Side-chain changes in an antibody Fv against a YlxR family protein

The target was a YlxR family protein from Candidatus Fimimonas.

Target sequence: MKNKIPQRMCVSCRNMFPKNQLVRLVATESGVKVDGTGKMSGRGVYLCKNRQCIQRAAKNKGFERAHGFAVTEQLQQELEKLIEK

Starting Fv, with VH and VL each numbered sequentially: VH: DVQLQESGPSLVKPSQTLSLTCSVTGDSISRGVWSWIRKFPGNRLEYMGYVNFLGVTYYNPSLKSRISITRDTSKNQYYLDLNSVTTEDTATYYCANLVMNYWGQGTLVTVSA VL: DIVLTQSPATLSVTPGNSVSLSCRASQSVLSFVHWYQQKSHESPRLLIKAFGVRASGIPSRFSGSGSGTDFTLSINSVETEDFGMYFCQQGLGEPFTFGGGTKLEIK

Predicted complex (target, then binder):
Amino acid sequence: MKNKIPQRMCVSCRNMFPKNQLVRLVATESGVKVDGTGKMSGRGVYLCKNRQCIQRAAKNKGFERAHGFAVTEQLQQELEKLIEK
Amino acid sequence: DVQLQESGPSLVKPSQTLSLTCSVTGDSISRGVWSWIRKFPGNRLEYMGYVNFLGVTYYNPSLKSRISITRDTSKNQYYLDLNSVTTEDTATYYCANLVMNYWGQGTLVTVSA
Amino acid sequence: DIVLTQSPATLSVTPGNSVSLSCRASQSVLSFVHWYQQKSHESPRLLIKAFGVRASGIPSRFSGSGSGTDFTLSINSVETEDFGMYFCQQGLGEPFTFGGGTKLEIK
Repeated sequence: MKNKIPQRMCVSCRNMFPKNQLVRLVATESGVKVDGTGKMSGRGVYLCKNRQCIQRAAKNKGFERAHGFAVTEQLQQELEKLIEK
Repeated sequence: DVQLQESGPSLVKPSQTLSLTCSVTGDSISRGVWSWIRKFPGNRLEYMGYVNFLGVTYYNPSLKSRISITRDTSKNQYYLDLNSVTTEDTATYYCANLVMNYWGQGTLVTVSA
Repeated sequence: DIVLTQSPATLSVTPGNSVSLSCRASQSVLSFVHWYQQKSHESPRLLIKAFGVRASGIPSRFSGSGSGTDFTLSINSVETEDFGMYFCQQGLGEPFTFGGGTKLEIK
């Protein structure tokens, strides 16, 4: 059986997932935003809906340096609410 | 398929600068994060640092005063310079991507008078 | 720096038997431990990624488990090509660090 959903890599754990299991983050002029539609313009990365992956992205200064994305405390809280849904 | 290959001298004298090149094929170094790792005699591995797709670098604090990692995107190469070497810098040097699922073959560098 | 302590240093096994290799971190690294195999005169080969996920092309006899500070690489029914060095590596805190390795050798 073939999976038609594209695979994407979680930027935090580097594991591959169907795109619909990930959250897309987009760098915007006002900071990094969750792209709920998948259609926001800009450079995007994907993050799995996993508390450890979110925690690594938010609290690891090396993550921002390496990947060019800052996950603020506010964004972290927003992402953690997506796990609860 | 991504391939990485180290090149440079195999013998360097103490106090000199060790300079290595990593040539990358199958992907552009304008994407991703590109690392240097070394393995000492006795099987101890040390992560040395990286350069990312924006040219931003990270250096292991144990090396920060001596290490420089640079790149040339037109040649799809990135480089390691390690200054003021001693015999304790004798090791096999590897280039690898950040995930470390692609490694070069490794090059043994001996620091000896 | 986060210290990874691997044990045992050397593990002798008869092909066909199963083994477990230990990696203990000096502080929590969550689930961000990778495992590598390195045979003589070869580069390291990624076996296990974070959360115990096998890397592409790695046989199912390799599995990784653990979180926090205690991690295990298990090899079920060791084959002759499995002999060599095994390293754990933490990817949570910079500098990324490696364990001292476990040598898997034929008994």

Every structure and binding outcome described here was predicted by computation, and none was measured.

Round 1 made the change VL K49Y, and predicted binding was weaker than for the starting design. This framework lysine had only grazed target R14 and N15, whereas tyrosine packed against both. Elsewhere, VH Y50 traded its hydrogen bond to the backbone of target A66 for one to target R65, which may have outweighed the added packing. The starting design remained the incumbent.

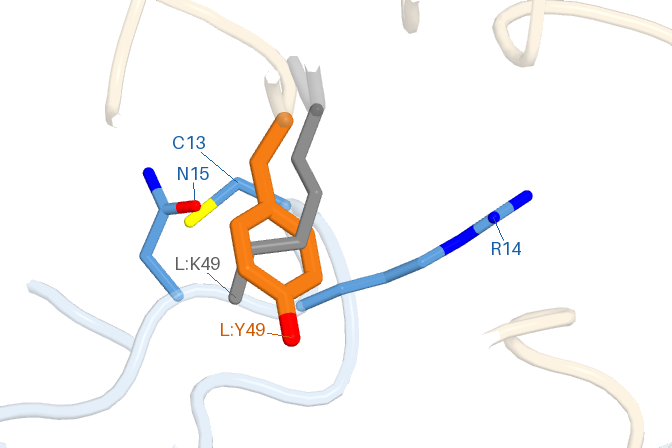
VL K49Y beside target C13, R14 and N15, with the old side chain in gray, the new one in orange and target residues in blue. The close-ups each come from a single predicted structure, whose polar contacts are dashed; some don't hold up in repeat predictions, and the text doesn't count them.

Round 2 tried VH N52Q/Y58E, which came out far behind in the prediction. VH N52 had hydrogen-bonded to the backbone of target R65 and A66, and VH Y58 had lain against that same arginine. The variant could not be placed reliably. A longer amide and a missing ring could each have hurt, but their effects were not separated.

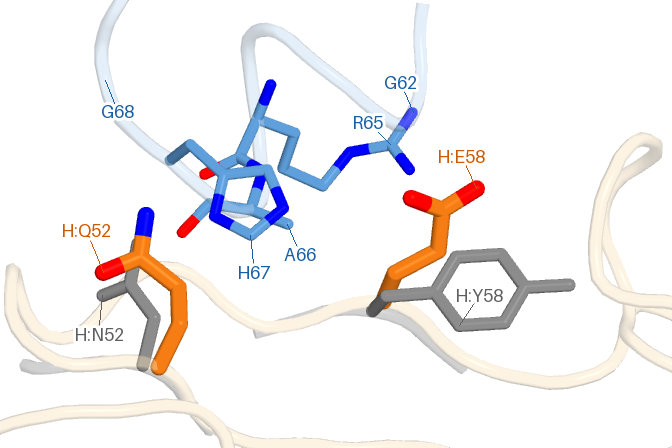
VH N52Q/Y58E laid onto the earlier design's pose, near target R65, A66 and H67.

With VH Y58H alone, in round 3, the modelled interaction got much weaker. No dependable binding geometry emerged. Histidine is smaller and more polar than tyrosine, so it may have been a poorer platform for the long side chain of target R65.

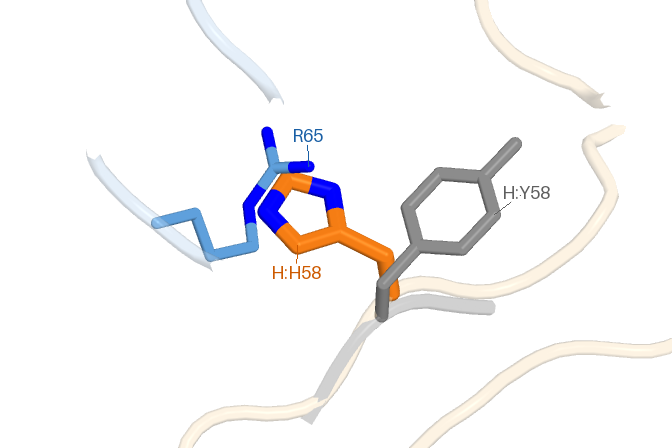
VH Y58H laid onto the earlier design's pose, beside target R65.

Round 4 combined VH N52D/VL A50Q, and the predicted effect was strongly negative. The complex was too uncertain for new contacts to be read. Aspartate lacks the amide with which asparagine can donate hydrogen bonds to the target backbone. Glutamine might also have crowded the spot where the VL A50 backbone had bonded to target N15.

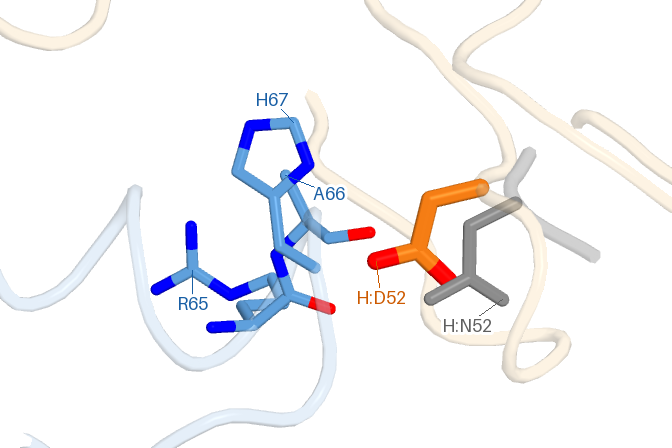
VH N52D laid onto the earlier design's pose, near target R65, A66 and H67.

Round 5 tried VH V99E, and predicted binding was stronger. Valine at this CDR-H3 position had packed against target R14. Glutamate kept that contact and added a hydrogen bond to target H67. Target R14 also gained hydrogen bonds from the VH L98 backbone and VL H34, while its own backbone bonded to VL K49. An acidic side chain plausibly suited this basic patch, although no salt bridge was seen. The variant became the incumbent.

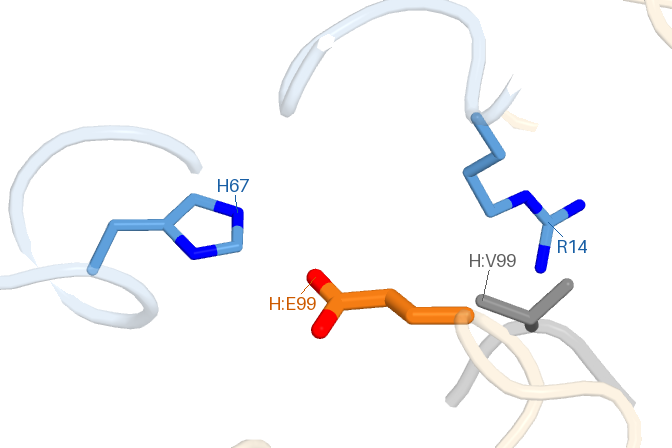
VH V99E with target R14 and H67.

In round 6, VH N52Y came out far behind the new incumbent in the prediction. Tyrosine packed against target R65 and A66, but of asparagine's backbone partners it kept only A66. VH Y50 also lost its hold on target A66, and VH F53 came away from target H67. The ring seems to have been too bulky to fit without disturbing its neighbors.

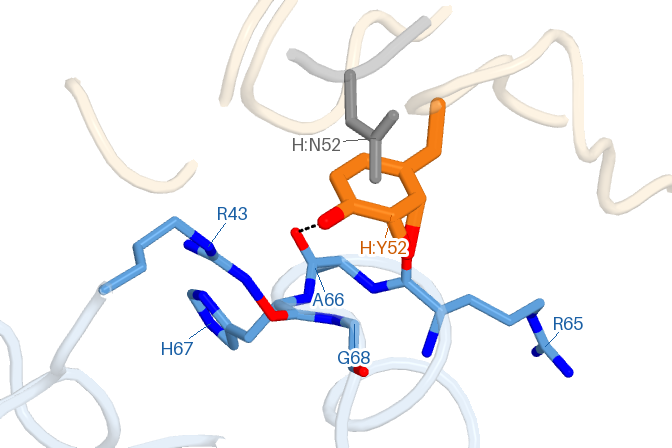
VH N52Y among target R43, R65, A66 and H67.

Round 7 introduced VH V33A/Y58F, and the modelled interaction got much weaker. Alanine scarcely reached target A66, which valine had covered, while phenylalanine still lay against target R65. The lost packing was the more visible explanation, but a cost from removing the tyrosine hydroxyl could not be excluded.

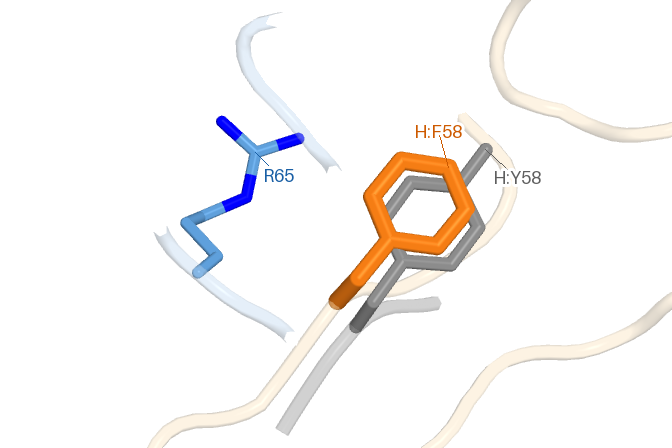
VH Y58F beside target R65.

The predicted effect of VH V56I/VL L92D, in round 8, was negative. Isoleucine met target R65 as valine had. In CDR-L3, aspartate gave up leucine's packing against target R56 and showed a hydrogen bond from its backbone to target N60. Losing that nonpolar surface may have mattered, though neither change was tested alone.

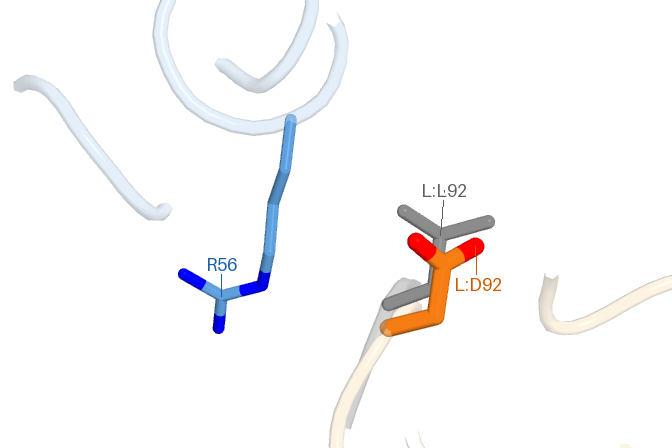
VL L92D beside target R56.

Round 9 shortened an acidic side chain with VL E94D, and predicted binding was weaker. Both residues formed a salt bridge with target R65, but only glutamate also rested against target G62. With the charge unchanged, glutamate's extra reach was the likely advantage.

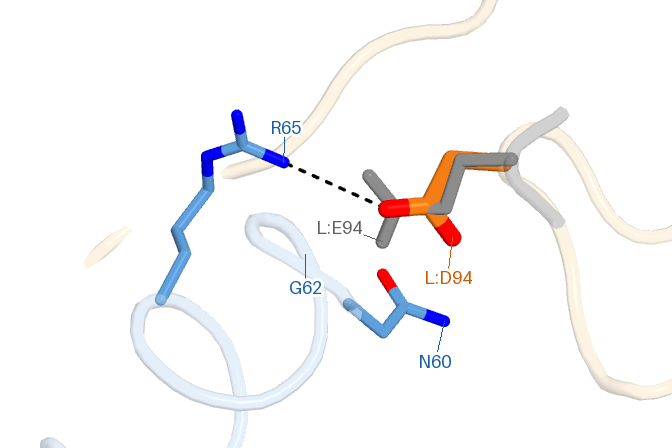
VL E94D with target N60, G62 and R65.

Round 10 brought together VL L92D/E94D, which came out behind in the prediction. The salt bridge to target R65 survived, and the VL D92 backbone bonded to target N60, but the packing these positions had supplied against target R56 and G62 was gone. Negative charge near arginines apparently did not make up for close fit.

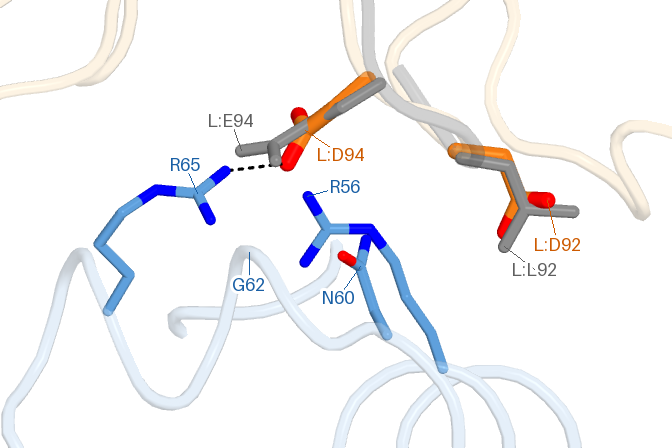
VL L92D/E94D with target R56, N60, G62 and R65.

In round 11, VH Y50K made the modelled interaction much weaker. Tyrosine had packed against target R65 and A66 and bonded to the latter's backbone, whereas lysine merely brushed target G62 and A66. VH N52 also exchanged its hydrogen bond to target A66 for packing, and VL F32 picked up target S12. A flexible, positive side chain was probably a poor substitute for a ring beside an arginine.

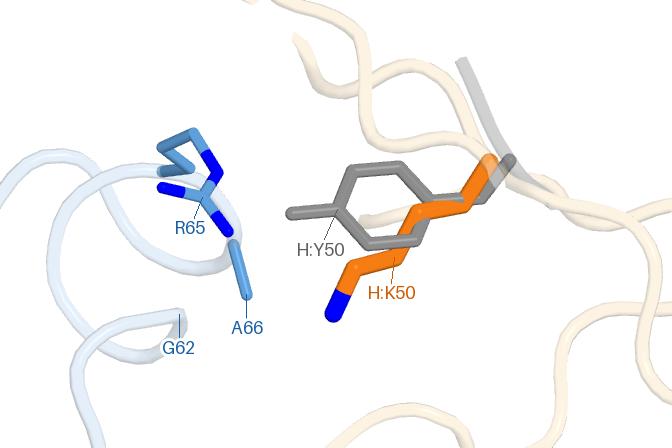
VH Y50K near target G62, R65 and A66.

Round 12 tested VH L54S, and predicted binding was essentially unchanged. Neither residue made lasting contact with the target, which probably explains why this CDR-H2 position tolerated a small polar replacement. The incumbent kept its leucine.

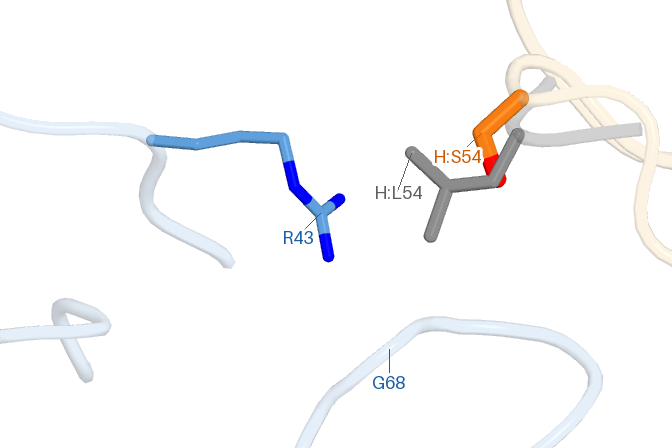
VH L54S with target R43 and G68.

For VH Y58I/VL F32Y, in round 13, the predicted effect was strongly negative. The variant had no trustworthy placement. Isoleucine removed the ring beside target R65, while tyrosine added a hydroxyl where VL F32 had nestled among target C13, Q52, C53 and R56. Round 3 had already shown VH Y58 to be sensitive, so little could be concluded about the VL change itself.

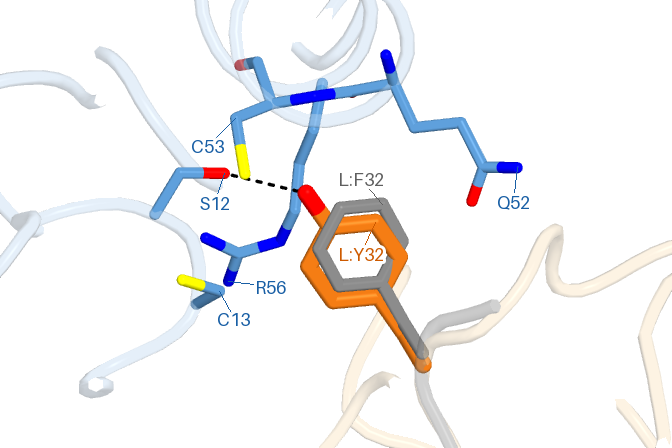
VL F32Y among target S12, C13, Q52, C53 and R56.

Round 14 tried VH N52R/VL G91H, and predicted binding was much weaker. Arginine lay against target A66 without asparagine's bonds to the target backbone. Histidine kept glycine's backbone bond to target R56 and added a hydrogen bond to target R14, but VH L98 and VL H34 lost theirs to that residue. VH F53 also left target H67. The larger side chains appeared to disrupt more than they supplied.

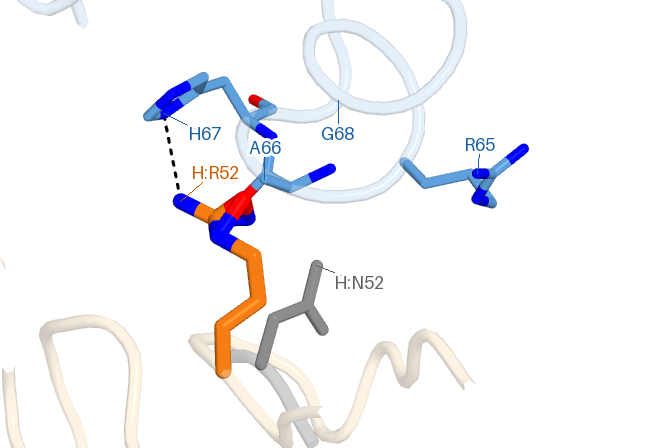
VH N52R near target R65, A66, H67 and G68.

VL L92R, in round 15, came out far behind in the prediction. Leucine had packed against target R56, and with arginine the Fv found no convincing position. Repulsion between like charges was a reasonable guess. Since the variants with aspartate here had also fallen behind, leucine's nonpolar shape probably mattered too.

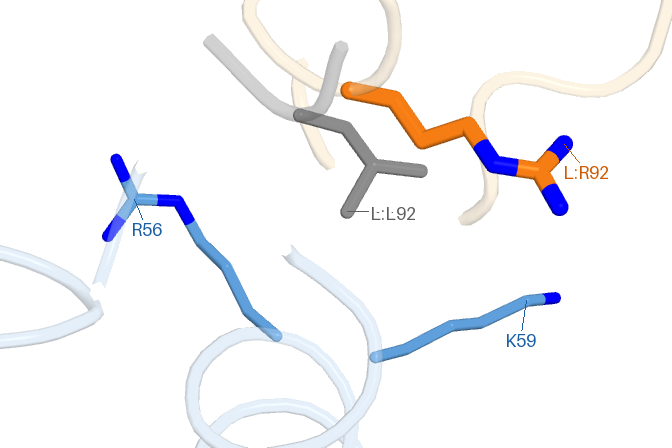
VL L92R laid onto the earlier design's pose, near target R56 and K59.

Round 16 combined VH L98I/VL L92R, and the modelled interaction got much weaker. The Fv sat differently on the target. VH I98 packed against target E29, where the leucine's backbone had bonded to target R14, and VL R92 left target R56 for a glancing contact with target E64. Given round 15, the arginine could have sufficed to cause the decline.

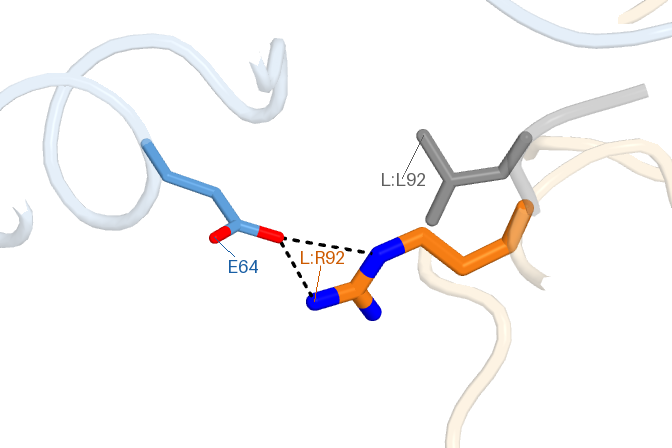
VL L92R near target E64, with the old binder laid onto the new pose.

Round 17 altered CDR-L1 with VL L30A/S31D, and the predicted effect was strongly negative. Leucine had covered target Q52 and Q55, and serine had hydrogen-bonded to target Q52 through both backbone and side chain. The new complex was too uncertain to interpret, so a loosened hold on that glutamine was only an inference.

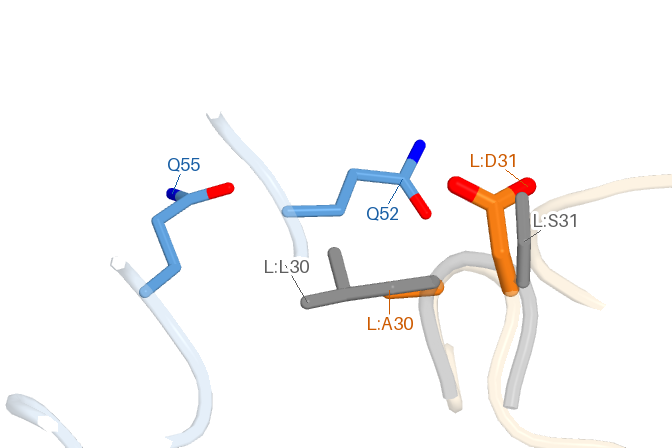
VL L30A/S31D laid onto the earlier design's pose, beside target Q52 and Q55.

In round 18, VH V33I/VL G93D came out ahead in the prediction. Isoleucine packed against target A66 as valine had, perhaps filling the space more fully. Aspartate lightly touched target N60 and K61, where glycine had made no stable contact, and may have benefited from the lysine's charge. VL F32 also gained packing against target S12. Neither change could be credited alone, and both passed into the incumbent.

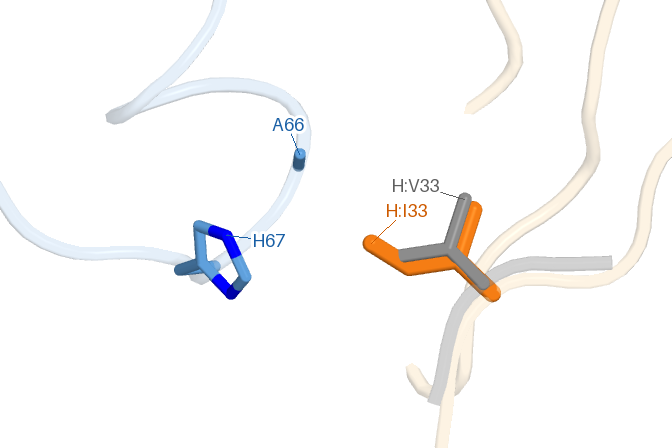
VH V33I with target A66 and H67.

The best design overall thus carried VH V33I/V99E and VL G93D. Its predicted binding was much stronger than that of the starting Fv, and its interface was modelled with confidence.

Final sequence: VH: DVQLQESGPSLVKPSQTLSLTCSVTGDSISRGIWSWIRKFPGNRLEYMGYVNFLGVTYYNPSLKSRISITRDTSKNQYYLDLNSVTTEDTATYYCANLEMNYWGQGTLVTVSA VL: DIVLTQSPATLSVTPGNSVSLSCRASQSVLSFVHWYQQKSHESPRLLIKAFGVRASGIPSRFSGSGSGTDFTLSINSVETEDFGMYFCQQGLDEPFTFGGGTKLEIK

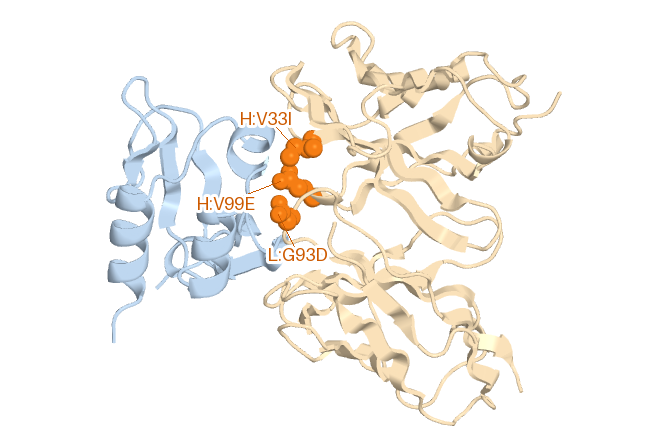
The whole final complex, with the target in pale blue, the binder in pale orange and side chains that differ from the start as orange spheres.

Taken together, the predictions favored a close fit around target R65 and A66. That meant tyrosines at VH 50 and 58, a compact hydrogen-bonding asparagine at VH 52, a branched nonpolar residue at VH 33 and the full length of glutamate at VL 94. Around target C13, Q52 and R56, the interface rested on nonpolar VL L30, F32, F51 and L92 and on hydrogen bonds from VL S31, although of these only VL L92 was changed alone.

The predictions also favored glutamate at VH 99, near target R14. It was not itself among the final model's main contacts, so its benefit may have lain partly in organizing its neighbors. Aspartate at VL 93 was favored in company with isoleucine at VH 33. Both acids went into positions near basic target residues without removing a ring or a leucine. The changes to avoid, by these predictions, were replacing VH N52, giving up the tyrosines beside target R65, shortening side chains that already packed against the target, putting tyrosine at VL 49 and placing either charge at VL 92.